# Minibinder interface with an Armatimonadota periplasmic heavy metal sensor

The target is a periplasmic heavy metal sensor from an Armatimonadota bacterium.

Target sequence: MMHKMAWLHRWEHLDLSDAQKEQLRQILFNTKKEMIRRWAEVRVAKLELKQMLMEDAPDRMRVEQAVRNIGQKKTEMGLLMANAKLDALAVLTPEQRRELHEISPHTECPEYGHKGGLAGALGEEDEEEMGEA

Starting binder: SETREKIEQTESDLLFDFLRFLDSFDGPGYLRAVARQTSIGSPGVSLDDTVEAVLDDETDPAAELADGFFGPFRRADRRLAAVLAAA

Backbone model:
């Protein structure tokens, strides 16, 4: 009933073909596998940082580099998730992308309300093609 | 064929849970948070504070996706396990 509930299920309202579902499943599993690998690397990097901190006089420069290394790996994971969103959208036809946008809530939020969370990693970029009411 | 139908329904639930996760994922916000968390020399933030923040991953969306247990994935995984255990 609430617009928020409709938005949360907006992909389910599309008439996705079996071929499109299979493509999206490939994106799901490939992304999941990469995230598992990358997160394992982050966990190892955190353990190495903890080992440095157990030293009597930890080398500040090495600690700083370890922090930057973890940040670099997390940045790569964020990009993987953002790219998965773009790959998923690319599976849709232009008509399906338009339908997806039309399911989005029409609540008139002030400009401060453009949080990327509802529109995905990169946001909705197809506002110029909105027709008249 | 009953087991196949349950697997297909679970696979569909997993797919749409994944798509909902992506739909809600704030990529720019995540990247900004990572940059701030790992920024050395920020005013009012010591290296010790930075290290503590970096080691804390309780709410990291990357961890949820990697470990297979951010909300929707966790529910779908449990359902699949229950189906397999019943077989």
């Amino acid at each position: 009933m609430m617009h928020k509930m409709a938005w949360l299920h907006r992909w389910e309202h599309l008439d996705l073909s079996d071929a499109q579902k299979e493509q999206l499943r490939q994106i799901l599993f490939n992304t999941k596998k990469e995230m598992i690998r990358r997160w394992a690397e982050v966990r190892v990097a955190k353990l190495e940082l903890k080992q440095m901190l157990m030293e009597d006089a930890p080398d500040r420069m090495r600690v700083e580099q370890a922090v930057r290394n973890i940040g670099q790996k997390k940045t790569e994971m964020g990009l993987l998730m953002a790219n998965a969103k773009l790959d998923a959208l690319a599976v849709l036809t232009p008509e399906q992308r338009r339908e997806l946008h039309e399911i989005s809530p029409h609540t008139e939020c002030p400009e401060y309300g453009h949080k990327g969370g509802l529109a995905g990693a990169l946001g909705e970029e197809d506002e110029e093609e909105m027709g008249e009411a | 064929s009953e087991t196949r139908e349950k697997i297909e329904q679970t696979e569909s639930d997993l797919l749409f849970d994944f798509l909902r996760f992506l739909d809600s994922f704030d990529g720019p916000g995540y990247l900004r948070a990572v940059a701030r968390q790992t920024s050395i020399g920020s005013p009012g933030v010591s290296l010790d504070d930075t290290v503590e923040a970096v080691l804390d991953d309780e709410t990291d969306p990357a961890a949820e996706l990697a470990d297979g247990f951010f909300g929707p994935f966790r529910r779908a995984d449990r359902r699949l396990a229950a189906v397999l255990a019943a077989a």

All structures and binding effects here are computed predictions, not experimental findings.

## Binder helix 1 and the loop that follows

The first design is F16L+L22N. Binder Phe16 rests against target Trp11, Glu12 and Leu16, and binder Leu22 against target Ala84 and Lys85. The predicted binding call is a loss, so the starting binder remains the current lead. The binder shifts, Leu16 finds no lasting partner, and Asn22 keeps only target Lys85. Reduced nonpolar contact at either position could be responsible.

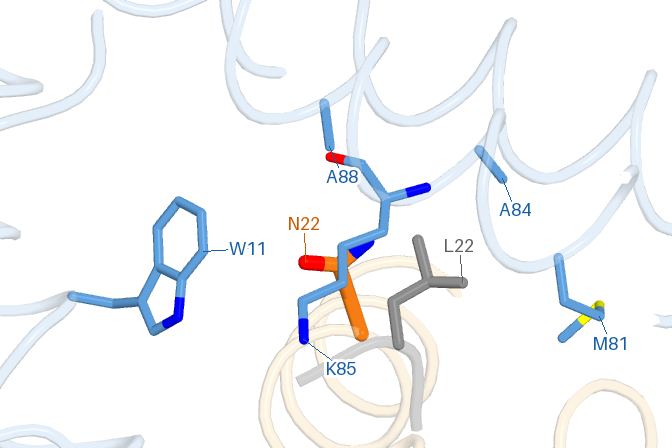
L22N near target Met81, Ala84 and Lys85, with the old side chain gray, the new one orange and target residues blue. In every panel, a dashed line is a polar contact in that particular model; the discussion ignores those that don't recur across predictions.

In D26H+V51I, loop residue Asp26 has no regular partner, while Val51 in helix 3 grazes target Leu49, Leu53, Val63 and Val67. The computed verdict is reduced binding. His26 brushes target Leu122 and Ile51 settles against target Leu53 and Val63, but the binder moves and its Tyr30 loses target Met81. That movement may outweigh the local gain.

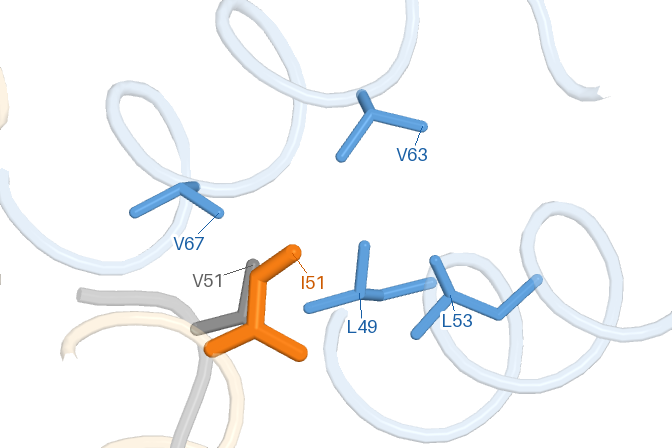
V51I among target Leu49, Leu53, Val63 and Val67.

D23Q+S24R alters the end of helix 1, where Asp23 forms a salt bridge with target Arg10 and Ser24 is unengaged. Per the model, binding moves upward, and this design becomes the current lead. Gln23 lies against target Leu100, and Arg24 hydrogen-bonds to the backbone of target Gly123. In the adjusted pose, binder Phe16, Leu19 and Phe25 also reach target Trp7, Leu100 and Ala82, respectively. These contacts plausibly repay the lost salt bridge, though neither substitution is tested alone.

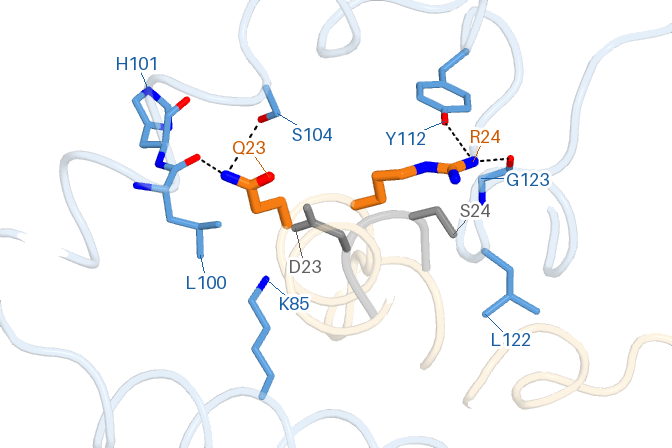
D23Q+S24R with target Lys85, Leu100, His101 and Gly123.

## The loop at binder positions 25 and 26

F25R+F70M replaces two aromatic residues. Phe25 sits against target Met81, Ala82 and Leu122, with its backbone hydrogen-bonded to target Lys85, and Phe70 in helix 4 leans on target Lys32. Checked in silico, the pair looks like a large downgrade. The model cannot place this binder reliably, so its contacts are unknown. A charge in the nonpolar site around position 25 is a plausible cause, but F70M may contribute.

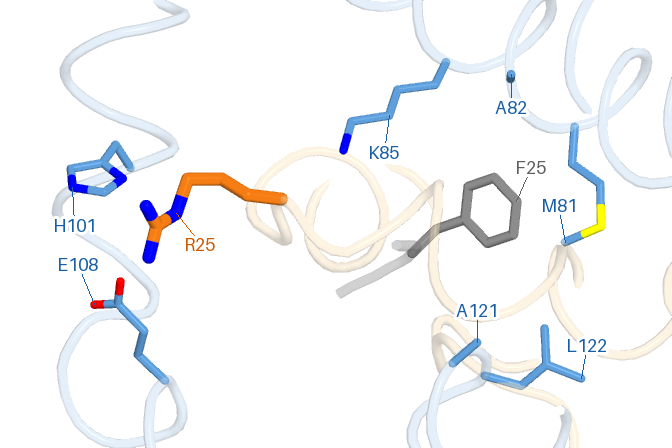
F25R laid onto the earlier design's pose, near target Met81, Ala82, Lys85 and Leu122.

F25M+R36L changes the same phenylalanine along with Arg36 in helix 2, which hydrogen-bonds to the backbone of target Gly116. With these substitutions, the binder is expected to bind much less readily. Met25 touches target Met81 and Lys85 but loses Ala82 and Leu122, and Leu36 makes no lasting contact. A flexible chain may cover this site less well than a ring, although the lost hydrogen bond could also explain the drop.

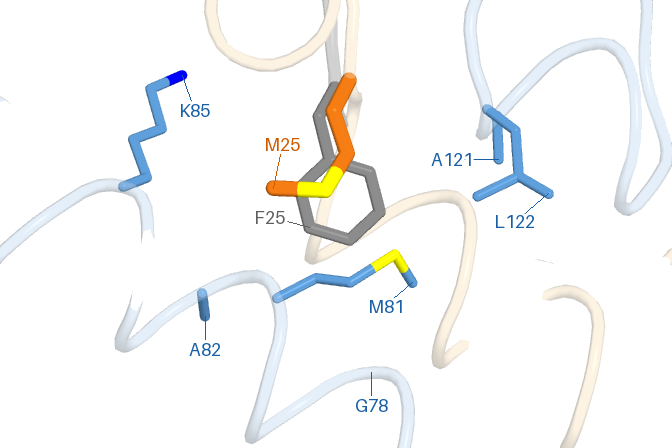
F25M beside target Met81, Ala82, Lys85 and Leu122.

D26E+V54I lengthens two side chains. In the current lead, Asp26 shares a backbone-to-backbone hydrogen bond with target Ala121, and Val54 in helix 3 touches target Ile70. The modelled call is a large loss. Ile54 adds contacts with target Lys46 and Val67, but Glu26 disengages, and the repositioned binder loses its hold on target Leu100, Leu122 and Gly123. The shorter aspartate may support a loop shape that keeps these contacts within reach.

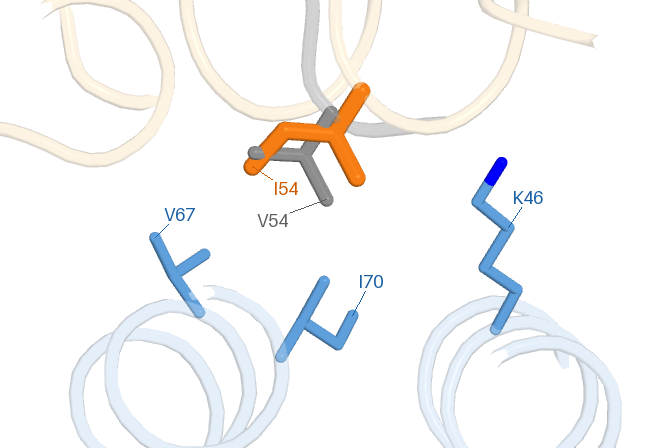
V54I with target Lys46, Val67 and Ile70.

## The aromatic residues of binder helix 1

In F18W+A62V, Phe18 starts against target Ile27, Leu28 and Ala88. Ala62 in helix 4 touches target Met35, and its backbone hydrogen-bonds to target Lys32. The predicted verdict is weaker binding. Trp18 trades target Ala88 for Leu24, while Val62 meets target Met35, Ile36 and Trp39. The extra bulk may displace the binder, since its residues 24 to 26 lose their contacts with target residues 121 to 123.

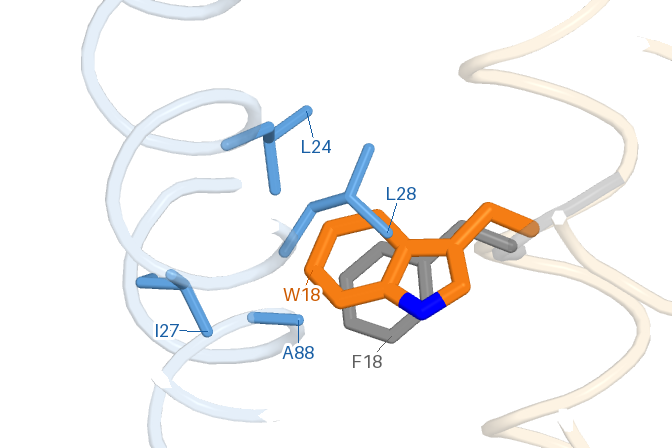
F18W among target Leu24, Ile27, Leu28 and Ala88.

F16Y+D26E adds a hydroxyl to the ring that touches target Trp7 and Trp11, and again replaces the aspartate bonded to target Ala121. Modelled binding falls far below that of the current lead. Tyr16 keeps target Trp11 but exchanges Trp7 for Glu12, and Glu26 again has no partner. Both designs containing D26E drop steeply, which casts suspicion on that substitution without isolating it.

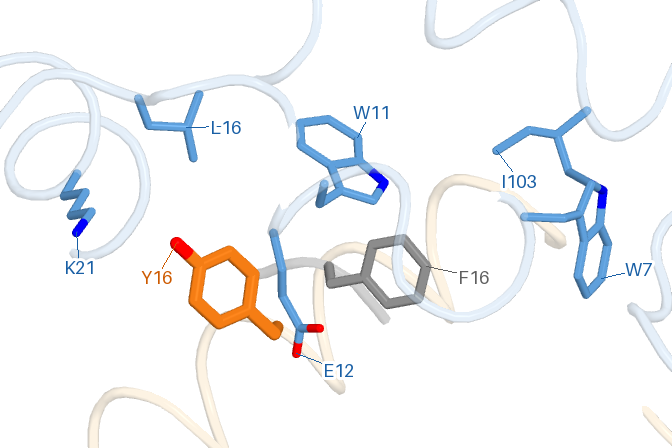
F16Y near target Trp7, Trp11 and Glu12.

F16L+Q37P changes the same ring beside target Trp7 and Trp11, plus Gln37 in helix 2, which hydrogen-bonds to target Lys74. In silico, this looks like a major downgrade. Leu16 retains only target Trp11, Pro37 loses the hydrogen bond, and the loop at binder residues 24 to 26 gives up contacts as the pose changes. Proline lacks a backbone NH and may distort helix 2, compounding the loss of aromatic surface.

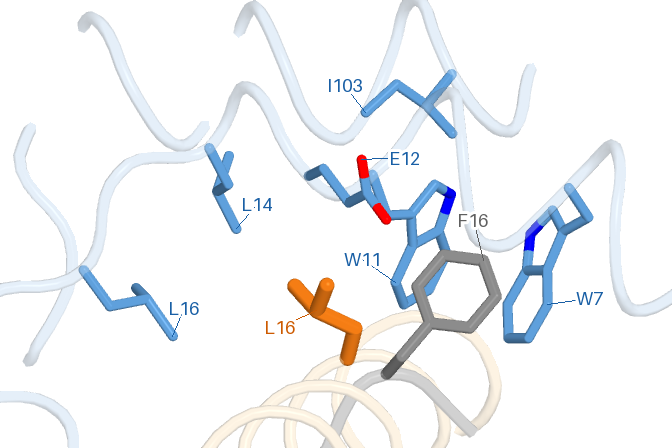
F16L beside target Trp7 and Trp11.

## Binder contacts along target residues 21 to 46

E58N+F69L involves Glu58, a loop residue that only skims target Trp39 and Lys46, and Phe69 in helix 4, which touches target Phe29. The binder is predicted to bind about as before, and the substitutions are not carried forward. Asn58 hydrogen-bonds to target Lys46, while Leu69 only brushes target Phe29. The changes may offset each other, or both may matter little in this pose.

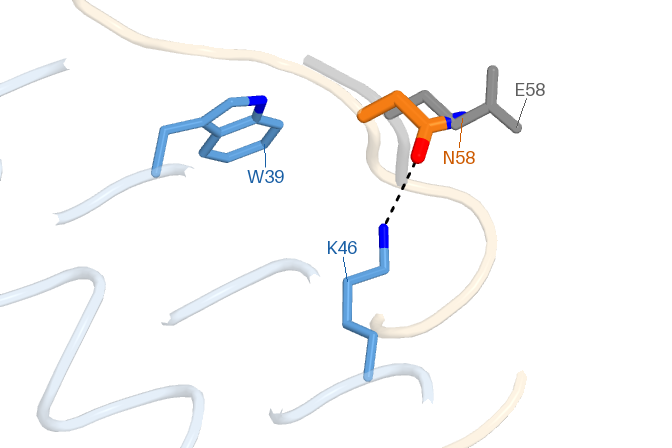
E58N with target Trp39 and Lys46.

L15K+F18L alters the nonpolar face of helix 1. Leu15 lies along target Lys21, Leu24 and Arg25, and Phe18 against target Ile27, Leu28 and Ala88. The computed call is a loss. Both new residues end up at target Trp11, and the salt bridge between binder Glu11 and target Arg25 breaks. Lysine probably suits its positively charged neighbours poorly, and leucine may underfill the space left by the ring.

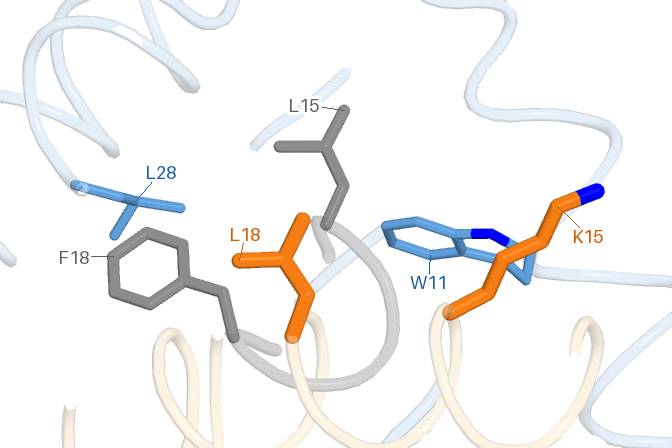
L15K+F18L near target Trp11 and Leu28, with the old binder laid onto the new pose.

L65D+A66K puts charges into helix 4. Both original residues touch target Leu28 and Lys32, and Leu65 also reaches target Thr31. The model's verdict is sharply reduced binding. The binder moves, leaving Asp65 unengaged and Lys66 just grazing target Gly116. Charged groups are costly to take out of water, which probably makes them poor partners for this largely nonpolar surface.

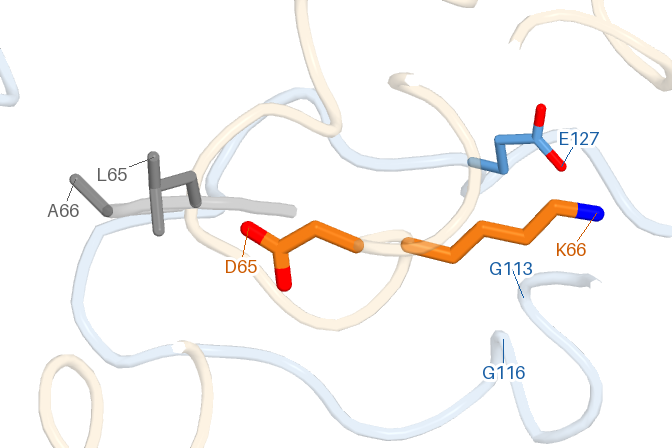
L65D+A66K near target Gly113, Gly116 and Glu127, with the old binder laid onto the new pose.

## Binder helices 2 and 3 with their neighbours

F16Y+V51M pairs a change at the ring beside target Trp7 and Trp11 with one at the valine loosely facing target Leu49, Leu53, Val63 and Val67. Per the model, binding moves downward. Tyr16 keeps both tryptophans and Met51 fits more closely against the valine's neighbours, so the local contacts do not explain the result. Elsewhere, binder Leu19 loses target Leu100, as it does in the other F16Y design, hinting that the hydroxyl disturbs helix 1.

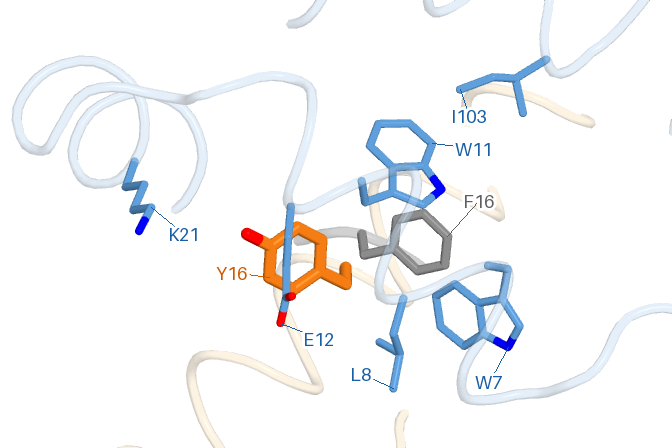
F16Y with target Trp7, Leu8, Trp11 and Glu12.

F25Y+V51I revisits the ring against target Met81, Ala82 and Leu122, and the valine near target Leu53 and Val63. Checked in silico, it looks like a wash, and the current lead stands. Tyr25 preserves the ring's contacts and adds a hydrogen bond to the backbone of target Gly78, while Ile51 touches target Leu53 and Val63. Keeping an aromatic ring may be why this design fares better than those with Arg25 or Met25. V51I appears tolerable here, which points toward D26H in their earlier pairing, though that design had a different parent.

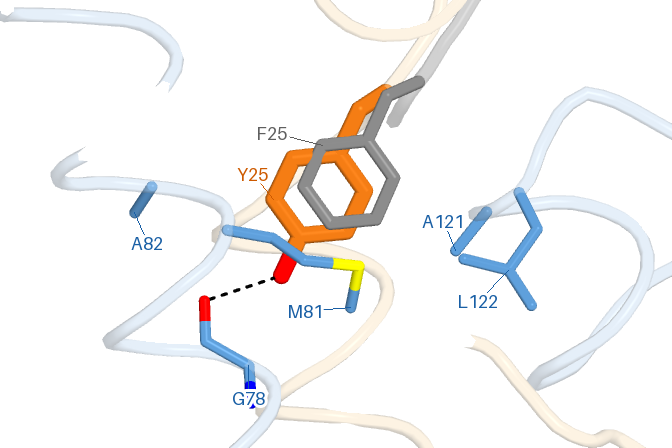
F25Y beside target Gly78, Met81, Ala82 and Leu122.

In R20E+T38I, Arg20 in helix 1 has no regular partner in the current lead, and Thr38 in helix 2 rests on target Val67 and Gly71. The binder is now expected to bind less readily. Glu20 skims target Trp7 and Ile38 keeps the threonine's partners, but the pose changes and contacts with target residues 121 to 123 disappear. The contacts do not show whether the charge reversal or the added bulk is responsible.

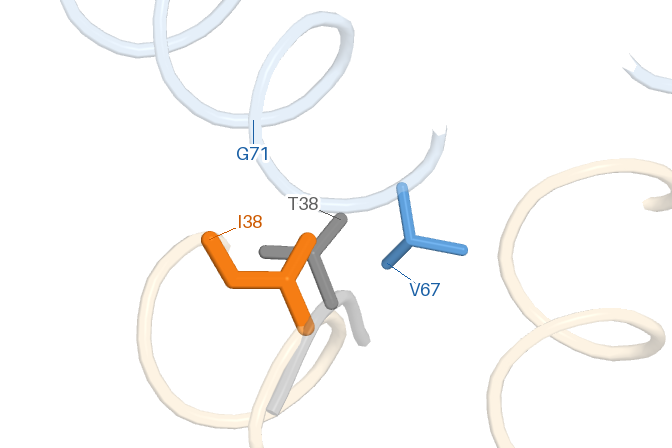
T38I against target Val67 and Gly71.

## Binder helix 4

A66F+F70W enlarges Ala66, which touches target Leu28 and Lys32, and Phe70, which touches target Lys32. The predicted call is a gain, making this design the current lead. The binder resettles with Phe66 against target Met35 and Trp39, and Trp70 against target Lys32 and Ile36. Binder Leu14 also gains target Leu28, although the salt bridge to target Arg25 and the backbone bond to target Ala121 are lost. Broader nonpolar coverage likely explains the gain, with the credit shared by the pair.

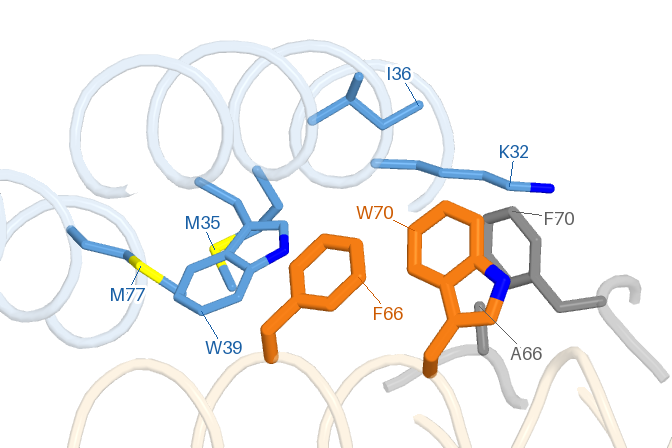
A66F+F70W with target Lys32, Met35, Ile36 and Trp39, with the old binder laid onto the new pose.

## The complete interface

The best design overall carries D23Q+S24R+A66F+F70W. It is predicted to bind far better than the starting binder, with a confidently modelled interface.

Final binder: SETREKIEQTESDLLFDFLRFLQRFDGPGYLRAVARQTSIGSPGVSLDDTVEAVLDDETDPAAELFDGFWGPFRRADRRLAAVLAAA

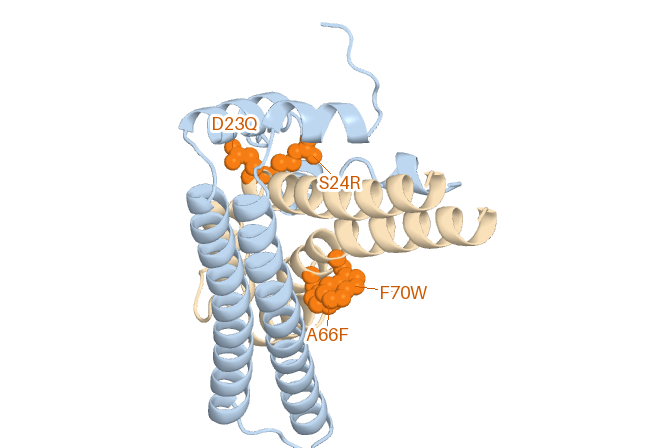
The final complex, with the target pale blue, the binder pale orange and side chains that differ from the start as orange spheres.

## What the target wants from a binder

The predictions favor broad nonpolar coverage of the target's helices, with the caveat that every substitution is tested in a pair. On binder helix 1, they favor Phe16 at target Trp11, Leu15 and Phe18 along target residues 21 to 28, and Leu22 near target Met81 and Ala84. Gln23 together with Arg24 is preferred to the original pair, and Gln23 ends up touching target Leu100 and hydrogen-bonding to target His101. Binder position 25 appears to need an aromatic ring, phenylalanine or tyrosine, against target Met81 and Ala82.

On helix 4, the predictions favor Leu65 and the large rings of Phe66 and Trp70 over the surface around target Lys32, Met35, Ile36 and Trp39. Helices 2 and 3 supply nonpolar contacts around target Val67 and Ile70, where extra bulk shows no predicted benefit. Binder Gln37, Asp57 and Asp60 provide polar partners for target Lys46 and Lys74.

The predictions argue against charges at binder positions 15, 25, 65 and 66, proline in helix 2, and the tested replacements for Phe16, Phe18 and Asp26. A closer local fit is not enough, since several designs gain contacts at the substituted site yet are predicted to bind more weakly as contacts elsewhere give way.